The target is a thioredoxin from Chryseolinea, annotated as a thiol reductase. Its binding site is a mostly helical surface, bordered by strand and loop residues, where hydrophobic side chains lie among charged ones.

Target sequence: MGILQMTGSDIEIQFAEKVLLSKEPVLVEFYKNYSGLSFLAESLLQEFTDDFKDKVLFYKVNLDEYPFFERTYSILEIPTILLFKDGMVSGSVSGPFSKSLLVAAIFDKV

Starting minibinder, 90 residues: MASKKTRRLRALVLLLKQRFVAKVKRVKAKAGEQPEKVKKTGKAAKYIDKLIEKALGKKPKGNLSRKQAEKLSEKDLEKIYKALKKALKQ

Structure prediction before any mutation:
Amino acid sequence: MGILQMTGSDIEIQFAEKVLLSKEPVLVEFYKNYSGLSFLAESLLQEFTDDFKDKVLFYKVNLDEYPFFERTYSILEIPTILLFKDGMVSGSVSGPFSKSLLVAAIFDKV
Amino acid sequence: MASKKTRRLRALVLLLKQRFVAKVKRVKAKAGEQPEKVKKTGKAAKYIDKLIEKALGKKPKGNLSRKQAEKLSEKDLEKIYKALKKALKQ
Repeated sequence: MGILQMTGSDIEIQFAEKVLLSKEPVLVEFYKNYSGLSFLAESLLQEFTDDFKDKVLFYKVNLDEYPFFERTYSILEIPTILLFKDGMVSGSVSGPFSKSLLVAAIFDKV
Repeated sequence: MASKKTRRLRALVLLLKQRFVAKVKRVKAKAGEQPEKVKKTGKAAKYIDKLIEKALGKKPKGNLSRKQAEKLSEKDLEKIYKALKKALKQ
């Protein structure tokens, strides 16, 4: 189990504690149900979870359940992957993206 | 050692800061500013720094990162939290 779905009634506190207060880099995939692009992006991310398990924490957040994240992080495309370091966004990739773009925009910045 | 209350307050301050950044960017985009200028973190960070300075009466030691938030007392975190809540109400 490489990418943990973040869910629950106190999602804002969970997110802040697990992502914003994390001392380790955190990758968050923002996705929606019934999105082929979201499915492909998650499948691509799974290729990296073993190699980066000790370097990056992996979470995913369902925007159908928690749409306020779209406004908080100005998410304009689905899916969006954000890299957080020291509580701040350090990398971003959205929409359809290649493996090379994912590496350059996210994993090279870990 | 930070209490559970202090840790939650710190987490909330970081979350509200991000909401304020997003609001600043949206307000400037609606005012017709160029998207590239609105996307730059530096402009939103300036408003965050001014908000913190006004709330605490002293200049911040850097961006309100996780590390900076960990150095703040609960009393200072409460002041920033209240300032962010007020700013988000408009």

Helix 1 of the binder lies across target I13, A16, L20 and L21 and continues toward target T72 and Y73. Binder helix 3 and the loop before it meet a neighbouring patch around target D86 and M88. All structures and binding outcomes here are computational estimates, and none has been measured. Each mutant is made from the best design so far, called the working design, and is compared with it.

## Mutant 1: A11R+L15G+Q18N+R66Y

With A11R+L15G+Q18N+R66Y, predicted affinity is far lower. In the starting binder, A11 rests on target A16 and L21, and L15 on target E12 and L20. Binder Q18 hydrogen-bonds to the backbone of target T72, and binder R66 forms a salt bridge with target D86. The mutant cannot be placed reliably on the target. Crowding, lost packing and lost polar bonds could all contribute, but no single change can be blamed.

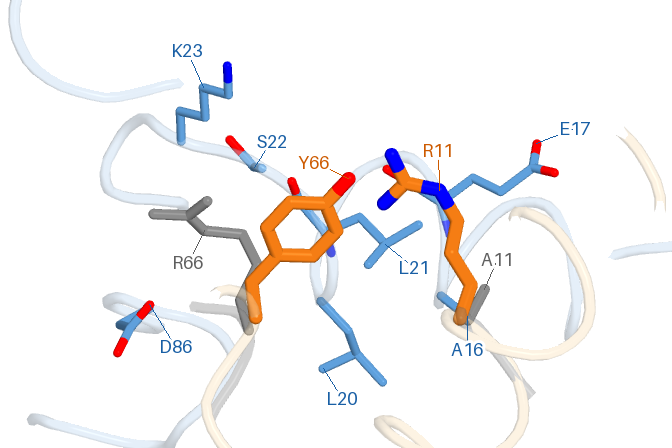
Binder changes R66Y and A11R are overlaid on the starting pose near target A16, L21 and D86, with old side chains gray, new ones orange and target residues blue. Throughout, dashed lines are the polar contacts of just the one model drawn; the text goes by what most predictions agree on, which may be fewer bonds.

## Mutant 2: R19N+R26W+K67Y+E70Y

The combination R19N+R26W+K67Y+E70Y gives a much poorer predicted binder. Binder position 19 trades its salt bridge with target E12 for contact with T72, and position 67 lets go of target D86. The new W26 and Y70 reach target L76 and L21, respectively, but the binder shifts and its R8 loses a salt bridge with target E17. The added aromatic contacts apparently do not repay the disruption.

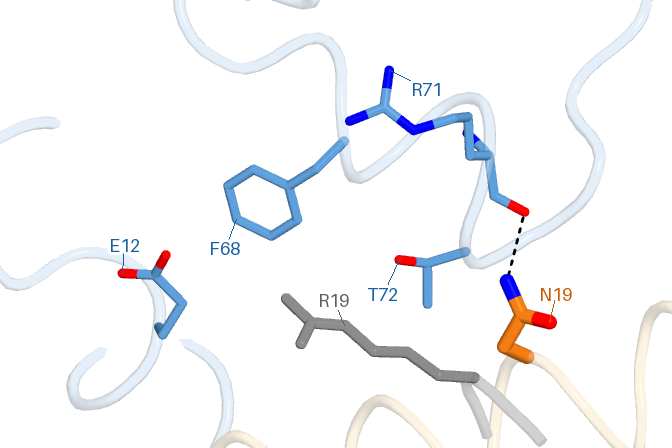
Binder change R19N is shown with target E12, F68, R71 and T72.

## Mutant 3: S65K

S65K is predicted to be damaging. In the binder loop, serine hydrogen-bonds to target D86 and touches M88, whereas lysine keeps only the M88 contact. Binder N63 and K67 also lose their packing against target M88 and D86, respectively, which suggests that the long side chain unsettles this corner of the interface.

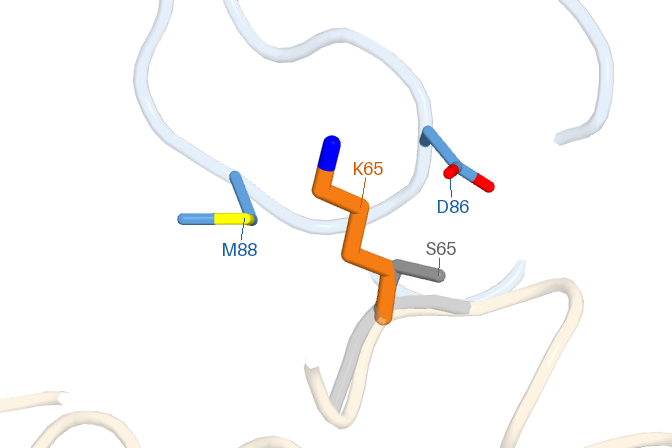
Binder change S65K appears beside target D86 and M88.

## Mutant 4: R7Q

R7Q leaves predicted affinity about the same and is not kept. Arginine, early in binder helix 1, leans on target L21, while the shorter glutamine only grazes it. This contact seems dispensable, perhaps because binder R10, A11 and L14 also cover that leucine.

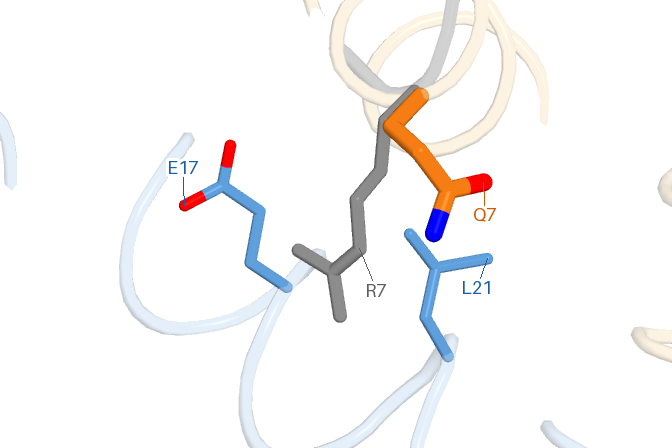
Binder change R7Q is drawn with target E17 and L21.

## Mutant 5: R19M

Predicted affinity is far higher with R19M, and this mutant becomes the working design. The helix 1 residue gives up its salt bridge with target E12 and settles against target F68, which binder L15 now touches too. Methionine is flexible and nonpolar, a good partner for an aromatic ring. Such packing is plausibly worth more here than a charge pair that must compete with water.

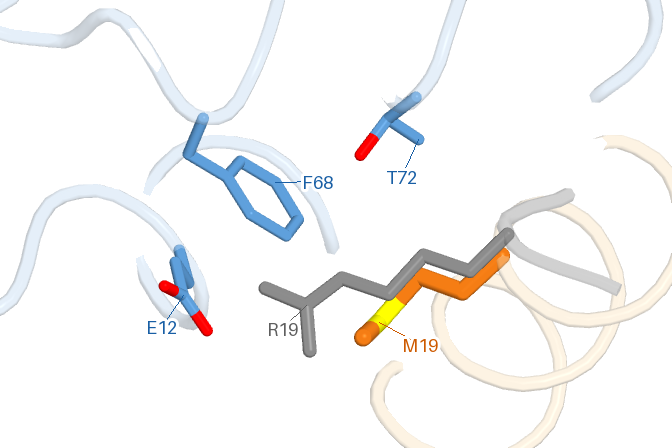
Binder change R19M is shown among target E12, F68 and T72.

## Mutant 6: K43E

K43E is predicted to be tolerated, but brings no gain and is set aside. Neither residue at this helix 2 position makes lasting contact with the target. Elsewhere, target D86 gains a salt bridge with binder K67 and loses hydrogen bonds to binder S65 and the K67 backbone, apparently an even exchange.

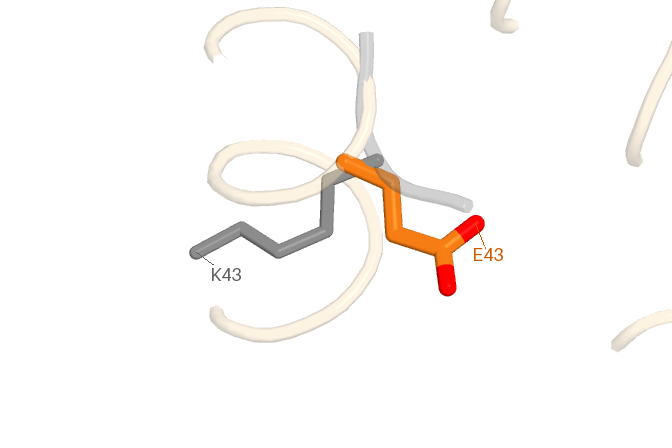
Binder change K43E is shown, with no target residue near enough to draw.

## Mutant 7: A11D

A11D makes a far poorer predicted binder, for which no dependable bound arrangement emerges. In the working design, the methyl group of binder A11 nestles among target A16, E17 and L21. Aspartate would probably bury a negative charge against nonpolar side chains and beside a glutamate, combining the cost of shedding water with repulsion.

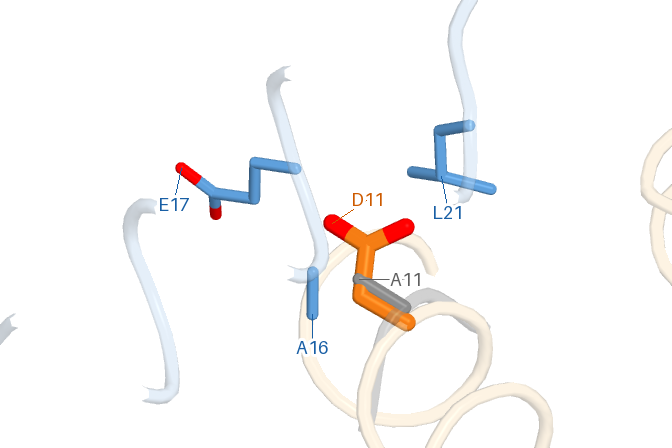
Binder change A11D is overlaid on the working design's pose near target A16, E17 and L21.

## Mutant 8: K43I

With K43I, predicted affinity is essentially unchanged, so lysine stays. Isoleucine at this helix 2 position does not engage the target either. Positive, negative and hydrophobic side chains all fare alike, as expected away from the interface.

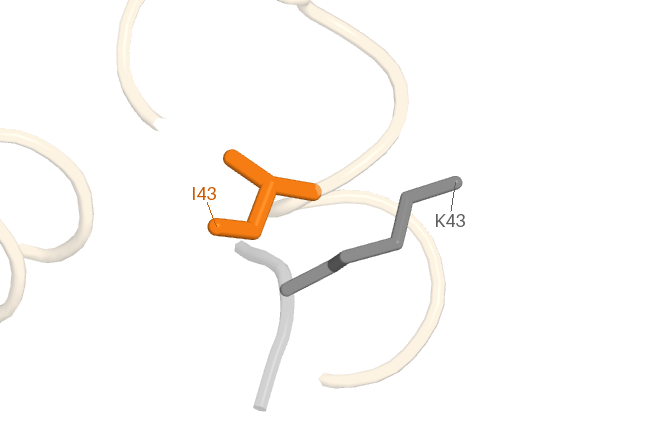
Binder change K43I appears with no target residue in drawing range.

## Mutant 9: A22S

A22S is predicted to be neutral and is not carried forward. On helix 1, serine retains alanine's contact with target T72 and adds a hydrogen bond to the backbone of target R71. The bonds around target D86 rearrange as they do with K43E. A new hydrogen bond need not help, possibly because it merely replaces one made with water.

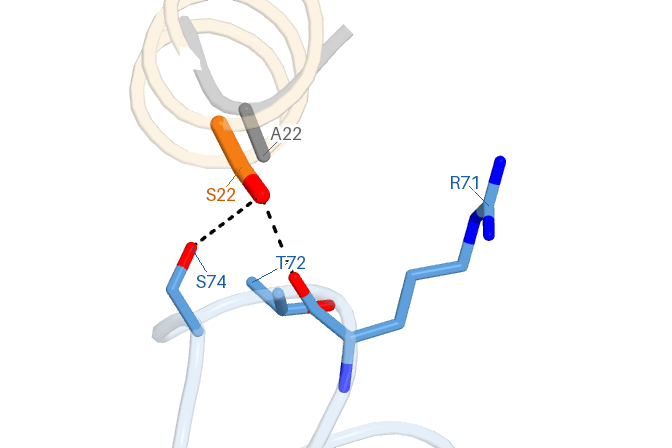
Binder change A22S is drawn with target R71, T72 and S74.

## Mutant 10: A11W

Predicted affinity is much lower for A11W, and its placement on the target is uncertain. Tryptophan is hydrophobic, but probably far too large for the space alanine occupies against target A16, E17 and L21. Together with A11D, this suggests that the close approach of helix 1 requires a side chain that is both small and uncharged.

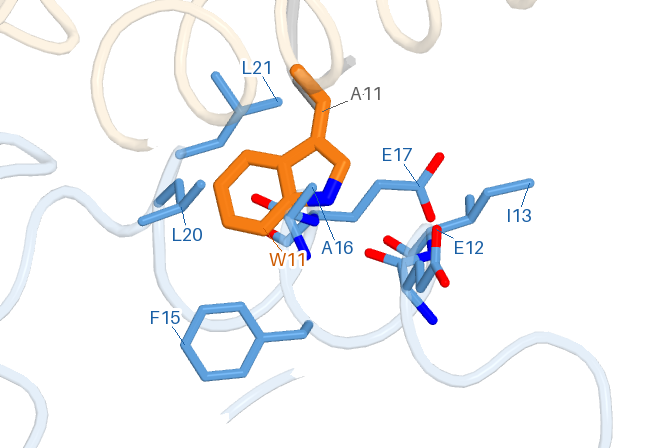
Binder change A11W is overlaid on the working design's pose amid target residues including A16, E17, L20 and L21.

## Mutant 11: L15A

L15A is predicted to be severely damaging. Binder L15 spans target E12, L20 and F68 in the working design, and trimming it leaves no convincing model of the complex. Alanine suits a helix well, so lost hydrophobic packing is a likelier cause than a weakened helix 1. Positions 11 and 15, one turn apart, seem to have opposite size requirements.

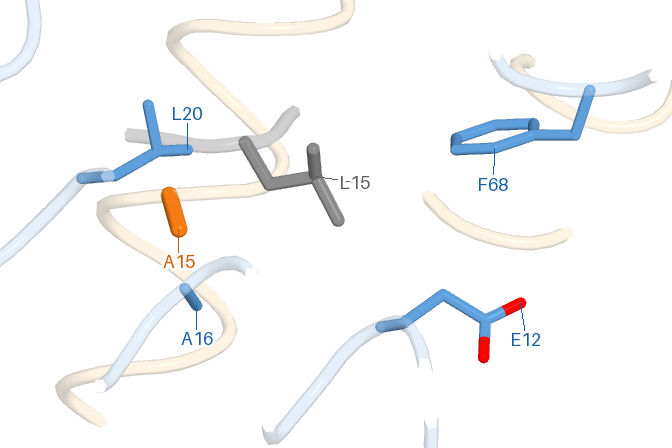
Binder change L15A is shown with target E12, A16, L20 and F68.

## Mutant 12: A11I+Q18F+N63M+K67N

The mutant A11I+Q18F+N63M+K67N is a much poorer predicted binder, and its new contacts cannot be assigned with confidence. Isoleucine adds branched bulk where binder A11 fits closely, and phenylalanine cannot reproduce the hydrogen bond from binder Q18 to the target T72 backbone. The other changes alter residues touching target M88 and D86. Crowding at position 11 would agree with the earlier mutants, but is not isolated here.

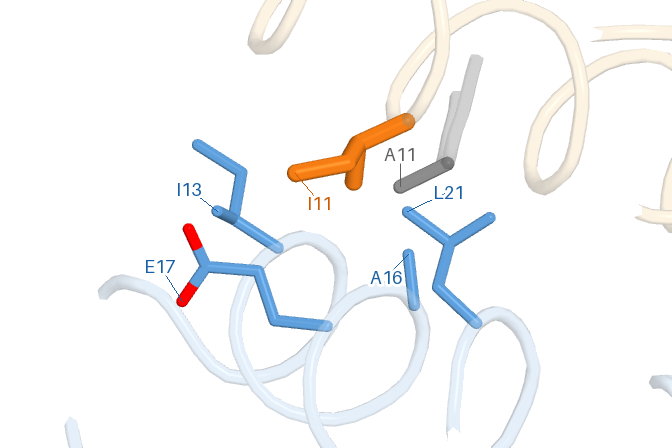
Binder change A11I appears with target I13, A16, E17 and L21.

## Mutant 13: A2K+A29G+K67S+I80L

A2K+A29G+K67S+I80L is predicted to be advantageous, and all four changes join R19M in the working design. Only position 67, on helix 3, steadily touches the target. Serine keeps the backbone hydrogen bond to target D86 and replaces lysine's packing with a side-chain hydrogen bond. Binder R7 also gains a hydrogen bond to the target E17 backbone, and binder S65 comes against target M88. A hydroxyl suits a carboxylate, but the credit belongs to the set as a whole.

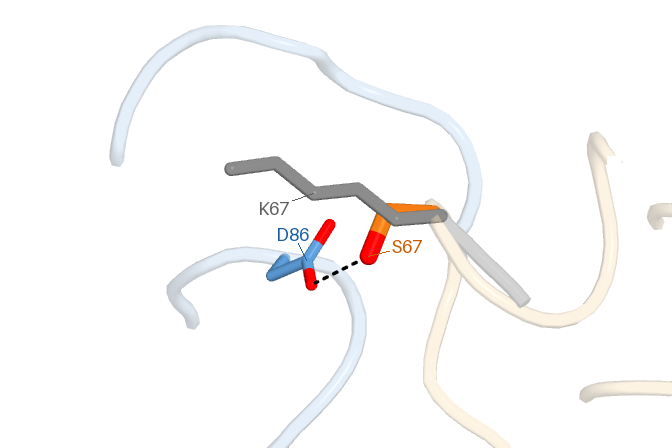
Binder change K67S is shown beside target D86.

## Mutant 14: S73T

S73T has no appreciable effect on predicted affinity and is not adopted. This binder loop position has no persistent target contact with either residue, so threonine's extra methyl group presumably has nothing to add.

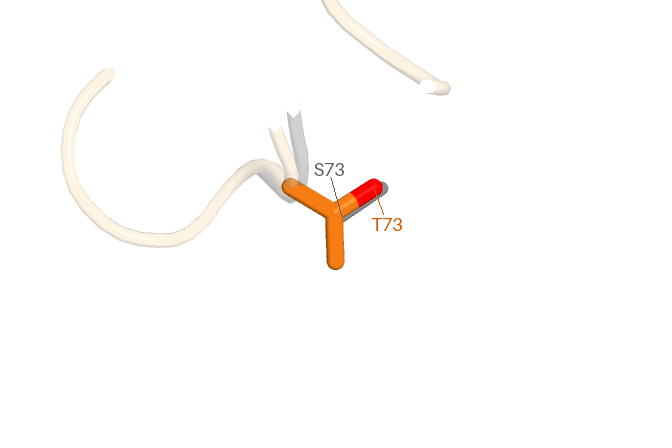
Binder change S73T is drawn with no target residue close by.

## Mutant 15: K79E

Predicted affinity is higher with K79E, which enters the working design. Position 79 lies on binder helix 4, where neither residue engages the target, so direct contacts do not explain the gain. The interface does adjust: binder L14 gains contact with target L21, while binder Q18 leaves target T72 to lie against L20 and hydrogen-bond to Y73. Binder R7 loses its bond to the target E17 backbone.

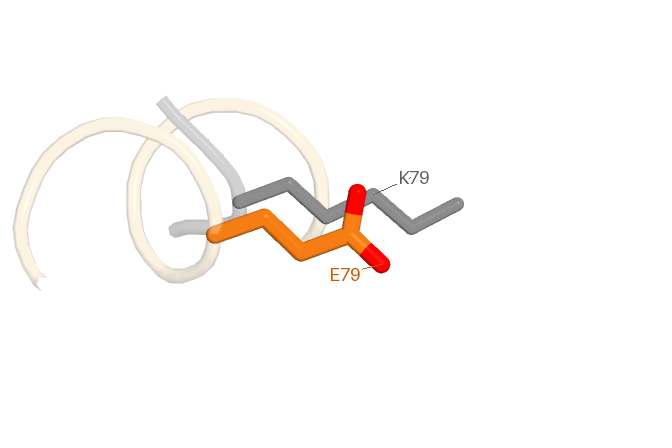
Binder change K79E is shown, with the target too distant to draw.

## Mutant 16: R7H+M19V+L64H+S67N

Together, R7H+M19V+L64H+S67N are predicted to be highly damaging, and no trustworthy bound structure results. In the working design, binder R7 touches target L21, binder M19 now rests on target T72, binder L64 brushes target M88, and binder S67 bonds to target D86. Valine is shorter than methionine and less suited to a helix, making M19V a reasonable suspect, although any of the changes could contribute.

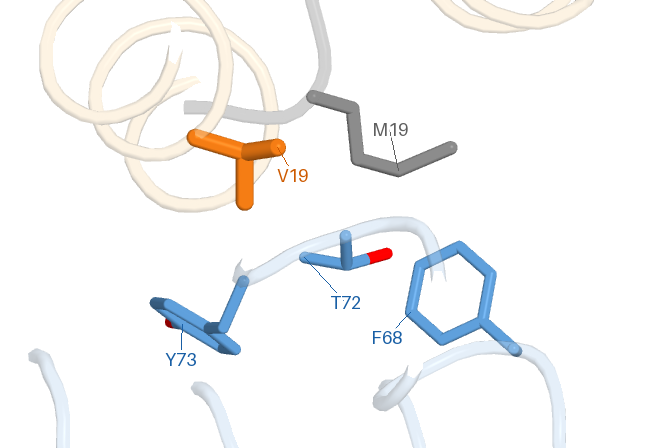
Binder change M19V appears with target F68, T72 and Y73.

## Mutant 17: S67K

The reversion S67K is predicted to be tolerated, with about the same affinity, and serine is retained. Lysine preserves the backbone hydrogen bond to target D86 and substitutes packing for the hydroxyl's bond. Binder R66 exchanges packing against target S22 for a hydrogen bond to its backbone. The result suggests that K67S alone does not account for the gain in mutant 13, although the comparison now includes K79E.

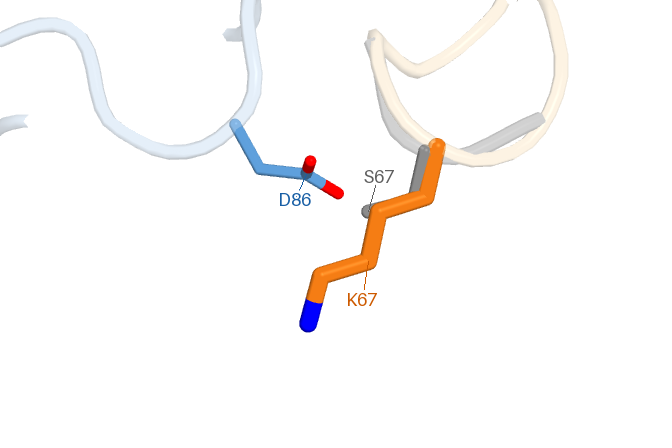
Binder change S67K is drawn next to target D86.

## The final design and what the target favors

The best design overall is mutant 15, which carries A2K+R19M+A29G+K67S+K79E+I80L. It is a far better predicted binder than the starting design, and its interface is modelled with confidence.

Final sequence: MKSKKTRRLRALVLLLKQMFVAKVKRVKGKAGEQPEKVKKTGKAAKYIDKLIEKALGKKPKGNLSRSQAEKLSEKDLEELYKALKKALKQ

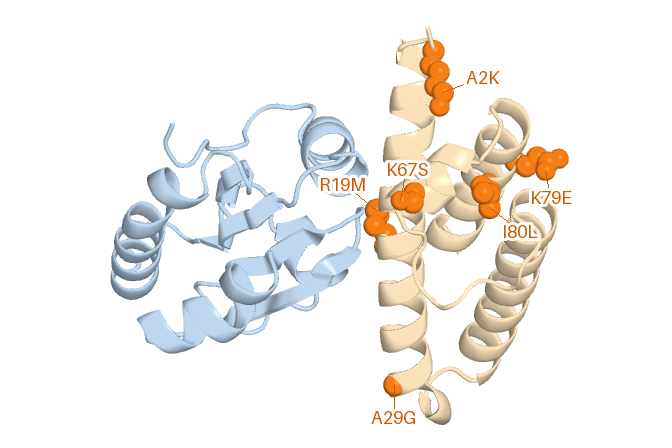
The whole final complex shows the target in pale blue and the binder in pale orange, with side chains that differ from the start as orange spheres.

The predictions favor a binder helix that fits closely over target A16, L20 and L21, with a small alanine at binder position 11 and a larger hydrophobic leucine at 15. Binder L12 and L14 extend that surface and R8 pairs with target E17, though these positions are untested. At binder position 19, flexible, nonpolar methionine is strongly preferred to arginine, lying against target F68 at first and T72 in the final model.

Around this core, the favored design keeps polar partners: binder Q18 bonds to target Y73 and the G87 backbone, and binder R66 forms a salt bridge with target D86. Both are changed only in combinations, so their individual worth is uncertain. Serine is preferred to lysine at binder position 65, while either serves at 67, where the backbone bonds to target D86. Above all, the predictions favor avoiding charge or bulk at binder position 11, a shortened side chain at 15, and the replacement of several interface residues at once.